Designing a minibinder against a Lachnospiraceae YlbF family regulator

The target is a YlbF family regulator from Lachnospiraceae, with this sequence: MEKNKKKSNDITDYHGSIGDVMSHVLQCTKRLTEAIQSSDEYRAYNEAKDAIKGNLELCKRLNEYRIQNFKLQDNVEVEDYFAELDKMEQQYKDLKKDPKVMAFLTAELRLCKMIQEINMAIVNLVDLELEF

The starting binder, our first baseline, is: MKILFFLPRRLSKNLYRYILIYEDKRGRVHLIRIIWNKRTGRVRVRRFGDKFARRWLARWRSQD

Predicted complex (target, then binder):
């Protein structure tokens, strides 16, 4: 039977200065993800998602819409893409009349826009050079 | 060069999409779409030119 000595190792192991810098950045990252999880956008998205999951017919139809969108992005010629996208949106216009579906799509878009803003803040720090 | 848009999205359990839009020094806009299948390890990349990229970005910005 081994004795519990891990506590002293944990304290000793925290002494590295390079590890301290990475740990601080990762701690701030955790605080950022916690802030996202407590945001109105995140809560609205999850509430709307749960409301959809309670209706099997809506869940199935919404999944079909999302699958068609993915296939369009992957399989359609560039010249036809926007015309085909418009056809698909018209085909699913009645689905978007359902208030639960509209709440879900609206909440999803708001959350995506928030995440996009966060991504832009991070990406602009790195200043990636694609052309020299 | 100026990055205009970057959005990773998880499309399904094992399928990820990344959209990157950037403007080069001559003012032309480019869209790069990356599809990563985590299960198979496959990565598919498509590049789109200025006309497509600008229209895609405008449509994104106009959504409500």
């Amino acid at each position: 039977m081994e004795k519990n000595k891990k506590k002293s190792n944990d304290i000793t192991d925290y002494h590295g200065s390079i590890g301290d810098v990475m740990s601080h950045v990762l701690q701030c990252t955790k605080r950022l993800t916690e802030a996202i999880q407590s945001s109105d956008e995140y809560r609205a998205y999850n509430e709307a998602k749960d409301a959809i999951k309670g209706n099997l017919e809506l869940c199935k139809r919404l999944n079909e819409y999302r699958i068609q969108n993915f296939k369009l992005q992957d399989n359609v010629e560039v010249e036809d893409y926007f015309a085909e996208l418009d056809k698909m949106e018209q085909q699913y216009k009645d689905l978007k009349k359902d208030p639960k579906v509209m709440a879900f799509l609206t909440a999803e878009l708001r959350l995506c826009k928030m995440i996009q803003e966060i991504n832009m803040a991070i990406v602009n720090l790195v200043d990636l050079e694609l052309e020299f | 060069m100026k990055i205009l848009f970057f959005l990773p999205r998880r499309l399904s359990k094992n399928l990820y999409r990344y959209i990157l839009i950037y403007e080069d020094k001559r003012g032309r806009v480019h869209l790069i779409r990356i599809i990563w299948n985590k299960r198979t390890g496959r990565v598919r990349v498509r590049r789109f030119g200025d006309k497509f990229a600008r229209r895609w970005l405008a449509r994104w910005r106009s959504q409500d």

All structures and outcomes here are computed predictions, untested by experiment.

Is there a binding penalty from the binder mutations Leu11Arg and Ile35Met? Yes, a penalty is predicted. Both sit on strands facing target Phe70. Arg11 keeps leucine's contact with the ring, and Met35 rests against it where isoleucine only grazed. Elsewhere, binder Met1 leaves target Leu130, and Phe6 loses a backbone hydrogen bond to target Gln116. Added contact with Phe70 evidently does not guarantee improvement.

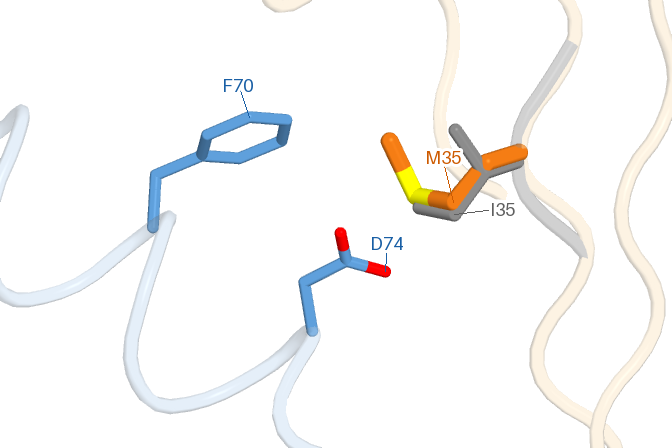
Ile35Met beside target Phe70 and Asp74, with the old side chain gray, the new one orange and target residues blue. The close-ups each come from a single predicted structure, whose polar contacts are dashed; some don't hold up in repeat predictions, and the text doesn't count them.

Do Phe6Tyr, Phe52Tyr and Arg61Gln together enhance affinity, reduce it or leave it alone? They reduce predicted affinity. On the first strand, Tyr6 stays against target Asn119 and Val123 but lacks the bond to Gln116. In the helix, Tyr52 holds target Tyr81 and Phe82 but loses Val78, while position 61 remains marginal. The added hydroxyls may suit these greasy surfaces poorly.

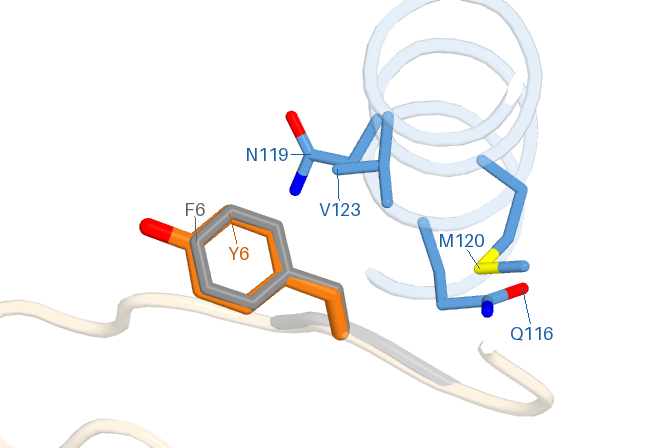
Phe6Tyr with target Gln116, Asn119, Met120 and Val123.

Is the Arg9Gln and Leu15Phe variant predicted to bind more strongly? No, it appears comparable, and the baseline stays. Glutamine on the first strand gives up a salt bridge to target Glu108 but also removes a positive charge near target Arg66, effects that may cancel. On the second strand, Phe15 lacks leucine's steady contact with target Phe70.

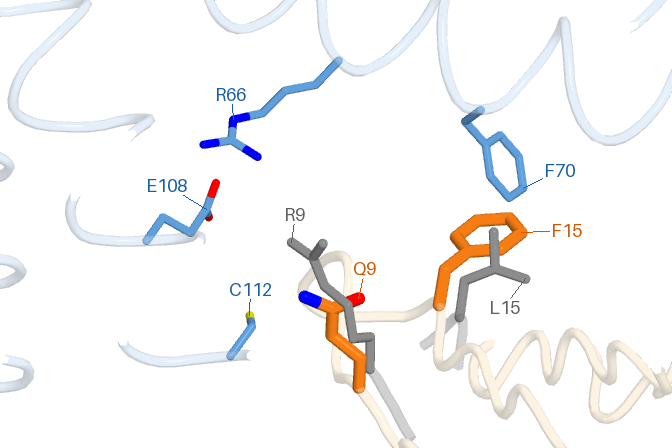
Arg9Gln and Leu15Phe with target Arg66, Phe70, Glu108 and Cys112.

What do Phe52Trp and Gln63Phe do to binding? They weaken it greatly in the prediction, which leaves the binder's placement uncertain. Phe52 had nestled against target Val78, Tyr81 and Phe82, and Gln63, in the tail, against target Leu109. Either bulkier replacement might be hard to accommodate.

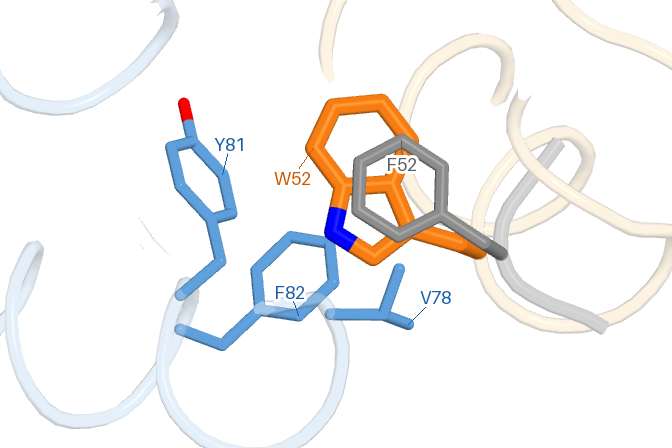
Phe52Trp with target Val78, Tyr81 and Phe82.

Is binding gained or reduced with Phe52Tyr and Trp56Asp? Reduced, the model says. Tyr52 keeps phenylalanine's partners this time, but nearby binder Arg59 loses target Phe82 and its salt bridge to Asp86. Trp56 only skimmed target Tyr81 and Phe82, yet a charged replacement may unsettle this hydrophobic face of the helix.

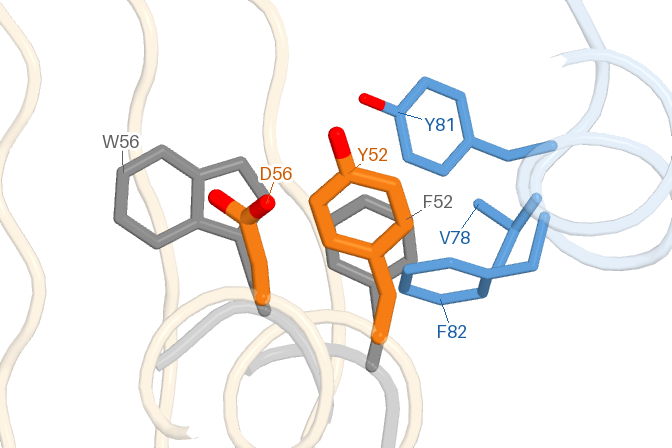
Phe52Tyr and Trp56Asp with target Val78, Tyr81 and Phe82.

Do Leu4Trp, Leu15Tyr and Phe52Leu carry a binding penalty? Yes, a large predicted one, with no reliable placement of the binder. Leu4 lay at the edge of target Gln116 and Met120, and Leu15 against Phe70. Larger rings could crowd these strand positions, but their effect cannot be separated from shrinking residue 52.

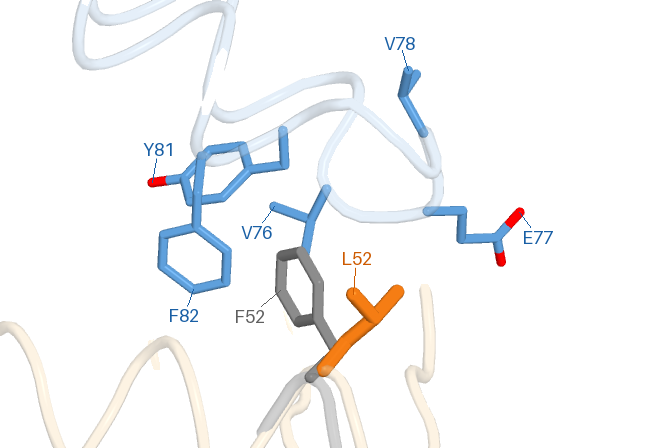
Phe52Leu with target Val76, Glu77, Val78, Tyr81 and Phe82.

How would you categorise the effect of Phe52His and Gln63Val on affinity? The pair is predicted to be affinity-reducing. Both keep their predecessors' partners, including the backbone hydrogen bond from position 63 to target Lys113, although binder Phe6 loses its bond to Gln116. The contacts explain little, but histidine may be too polar for the patch around target Val78.

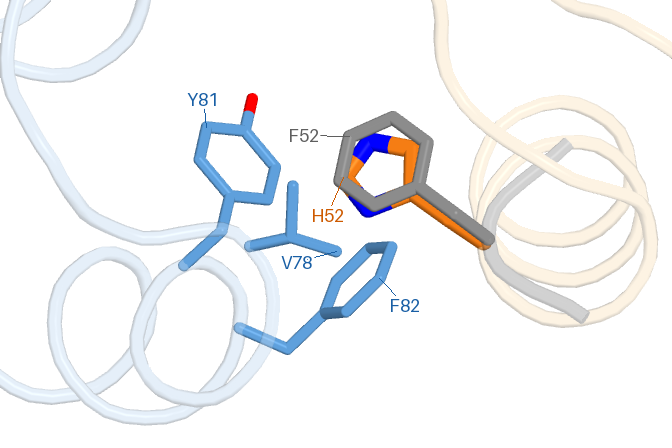
Phe52His with target Val78, Tyr81 and Phe82.

Should the Phe52Tyr and Asp64Pro variant bind more strongly? No, it appears weaker in the model. Tyr52 retains the hydrophobic patch, and the terminal proline, like aspartate, only brushes the target. Binder Arg33 loses its salt bridge to target Asp74, and Arg59 slips off Phe82. Tyrosine at 52 keeps appearing in poorer variants, though always with other mutations.

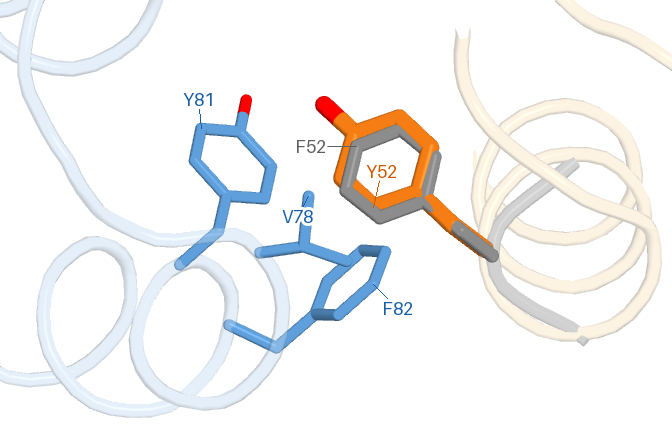
Phe52Tyr with target Val78, Tyr81 and Phe82.

What happens to binding with Leu7Phe and Trp36Glu? Predicted binding strengthens, and this becomes the baseline. On the first strand, Leu7 reached only target Gln116, whereas phenylalanine also covers Cys112 and Ile115. Position 36 has no lasting target contact either way, so the ring's extra hydrophobic burial is the likelier cause. The gain comes despite losing the Met1 contact and Phe6's bond to target Gln116, suggesting both are dispensable.

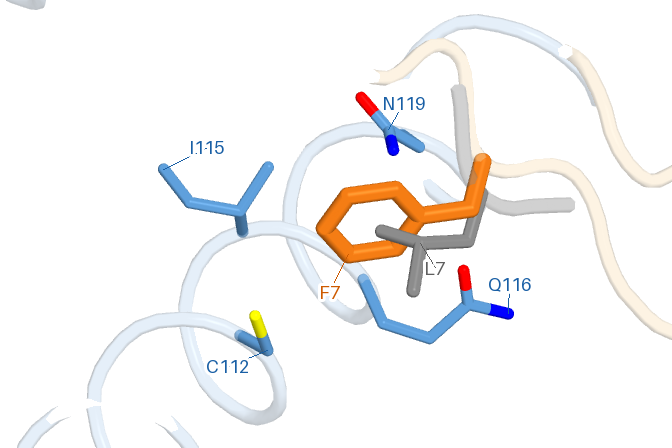
Leu7Phe with target Cys112, Ile115, Gln116 and Asn119.

Is binding gained or reduced with Phe6Lys, Leu11Ile and Arg33Gln? Reduced, by prediction. Lys6 keeps the backbone hydrogen bond to target Asn119 but abandons Val123, while Ile11 still meets Phe70. On the third strand, Gln33 hydrogen-bonds to target Gln73 but cannot form arginine's salt bridge to Asp74. New contacts from binder Leu15 and Trp56 apparently fail to compensate.

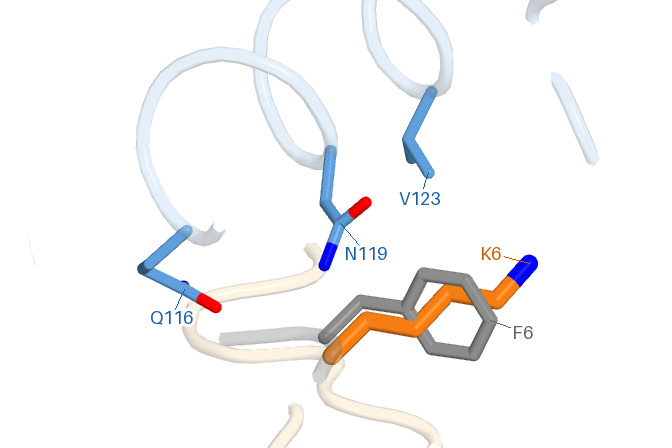
Phe6Lys with target Gln116, Asn119 and Val123.

Is there any penalty from Lys25Phe, Arg61Glu and Asp64Leu? None; the model predicts a bonus, and all three join the baseline. Terminal Leu64 settles against target Leu109 and Arg110, where aspartate hardly reached Leu109. Glu61 remains peripheral, though its charge may suit nearby target Lys113, and Phe25, in a loop, makes no stable contact. Leucine's nonpolar contact is a plausible cause, but is not tested alone.

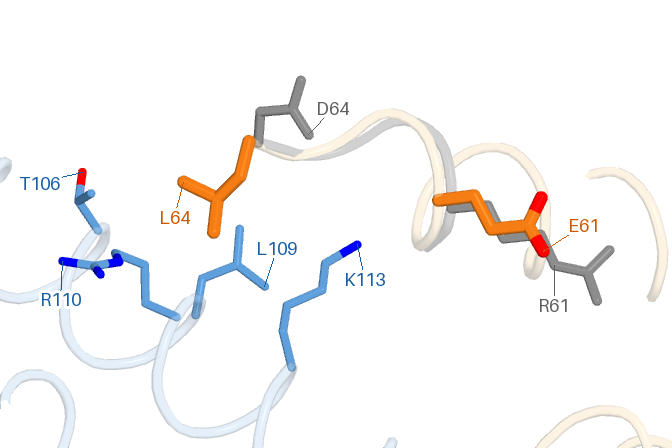
Asp64Leu and Arg61Glu with target Thr106, Leu109, Arg110 and Lys113.

Are Phe6Trp, Arg59Gln and Leu64Phe affinity-enhancing, affinity-reducing or neutral? Strongly affinity-reducing, as modelled. Trp6 reproduces phenylalanine's contacts, and Phe64 trades target Arg110 for Lys113. The clearest loss is in the helix, where Gln59 gives up target Phe82, most of its contact with Leu85, and the salt bridge to Asp86. Arginine's long side chain may be needed to reach that surface.

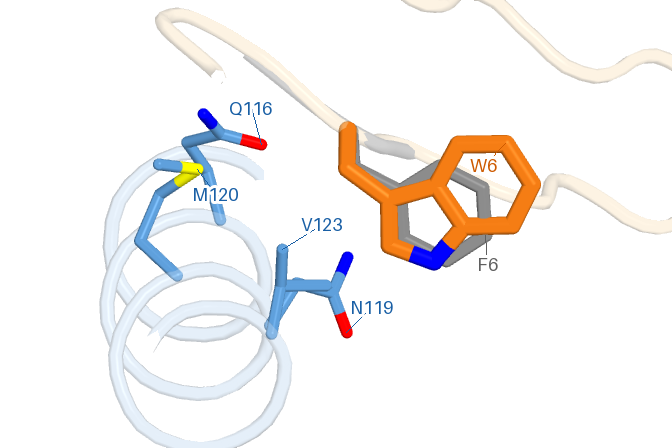
Phe6Trp with target Gln116, Asn119, Met120 and Val123.

Is the Phe7Leu and Phe52Lys variant expected to bind more strongly? No, it appears far weaker, and the binder shifts position. Leu7 surrenders target Cys112 and Ile115. Lys52 leaves the hydrophobic patch for target Val76 and a salt bridge with Glu77. Binder Arg17 and Arg46 also gain salt bridges as Arg33 loses its own, but these seem a poor exchange for nonpolar burial.

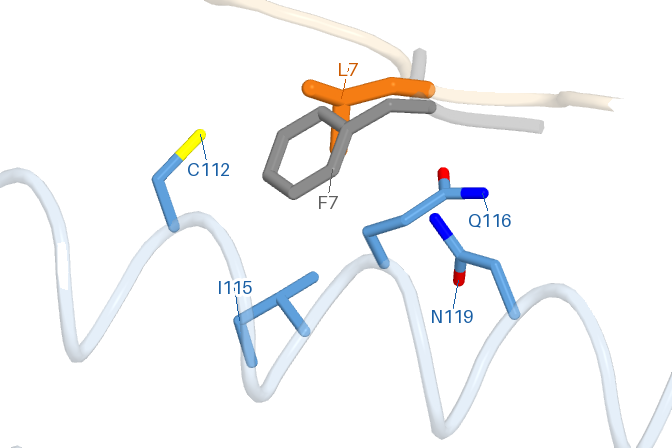
Phe7Leu with target Cys112, Ile115, Gln116 and Asn119.

What do Arg33Glu, Phe52Leu and Gln63Glu do to binding? They sharply weaken predicted binding. Leu52 preserves phenylalanine's contacts, while Glu63 keeps its backbone bond to target Lys113 but lets go of Leu109. Glu33 loses arginine's bonds to target Gln73 and Asp74. Placing a negative charge near that aspartate is a likely culprit.

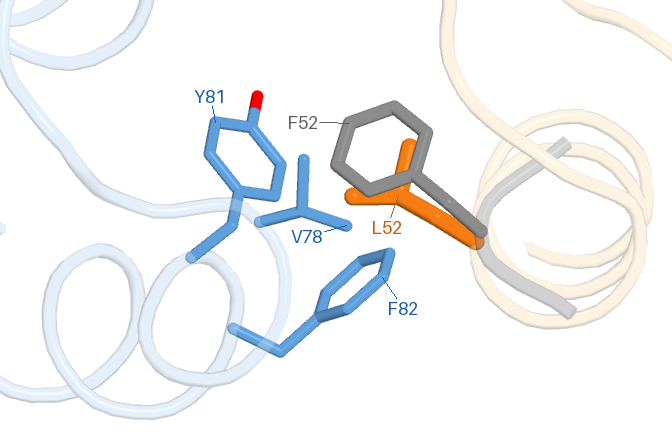
Phe52Leu with target Val78, Tyr81 and Phe82.

Is binding gained or reduced with Arg9Met and Phe52Leu? Gained, in the prediction, and both enter the baseline. Leu52 still meets target Val78, Tyr81 and Phe82, so its earlier setbacks probably came from accompanying mutations. Met9 sheds both the attraction to target Glu108 and the repulsion from Arg66. Since Gln9 did likewise without a gain, charge removal may not be the whole explanation. Binder Arg33 now hydrogen-bonds to the backbone of target Phe70, Leu15 touches that residue, and Arg59 loses its salt bridge.

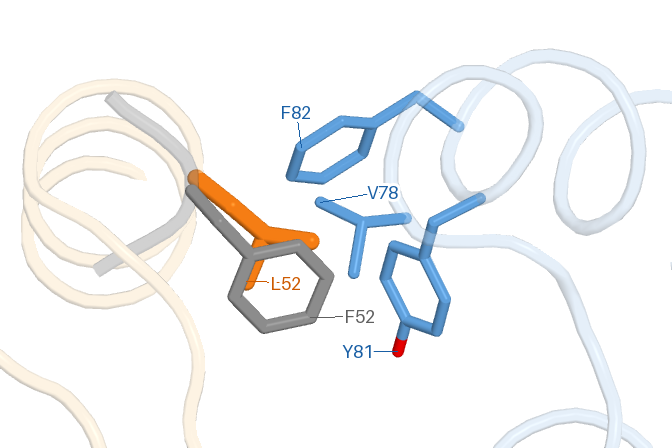
Phe52Leu beside target Val78, Tyr81 and Phe82.

Do Arg33Ile and Trp60Phe bring a binding penalty? Yes, a heavy one is predicted. Isoleucine cannot supply arginine's polar bonds to target Phe70, Gln73 and Asp74, and disengages. In the helix, Phe60 keeps target Leu109 and Lys113 but loses tryptophan's reach to Cys112 and Gln116, along with the backbone bond to Lys113. Both losses probably matter.

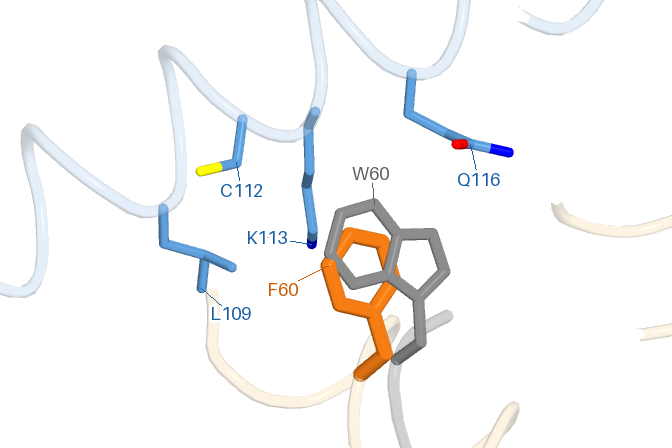
Trp60Phe with target Leu109, Cys112, Lys113 and Gln116.

The best design carries Leu7Phe, Arg9Met, Lys25Phe, Trp36Glu, Phe52Leu, Arg61Glu and Asp64Leu. It is predicted to bind far better than the start, with a confidently modelled interface.

Its sequence is: MKILFFFPMRLSKNLYRYILIYEDFRGRVHLIRIIENKRTGRVRVRRFGDKLARRWLARWESQL

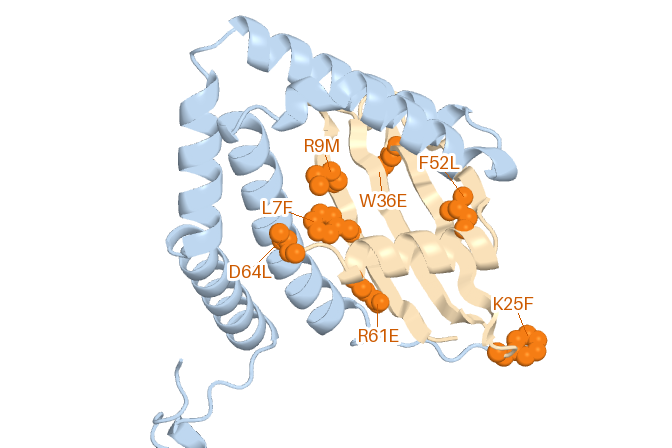
The whole final complex, with the target pale blue, the binder pale orange and side chains that differ from the start as orange spheres.

For this target, the predictions favor broad hydrophobic coverage, although every mutation was judged in combination. On the binder's first strand, they favor phenylalanine at 7 against target Cys112, Ile115 and Gln116, with Ile3 and Phe6 covering Val123 and the Phe6 backbone bonding to Asn119. Binder Leu11, Leu15 and Ile35 supply aliphatic contact with target Phe70, and uncharged methionine is acceptable at 9.

Along the binder's helix and tail, they favor leucine or phenylalanine at 52 for target Val78, Tyr81 and Phe82, long arginine at 59 for Leu85, large tryptophan at 60 for the surface from Leu109 to Gln116, and leucine at 64 for Leu109 and Arg110. The main polar anchor is target Gln73 and Asp74, which the predictions pair with positive, hydrogen-bonding side chains: binder Arg33, supported by Arg44 and Arg46.

The predictions argue against replacing binder Arg33, shrinking residues 7, 59 or 60, putting polar, charged or oversized side chains at 52, and trading hydrophobic contact for new salt bridges.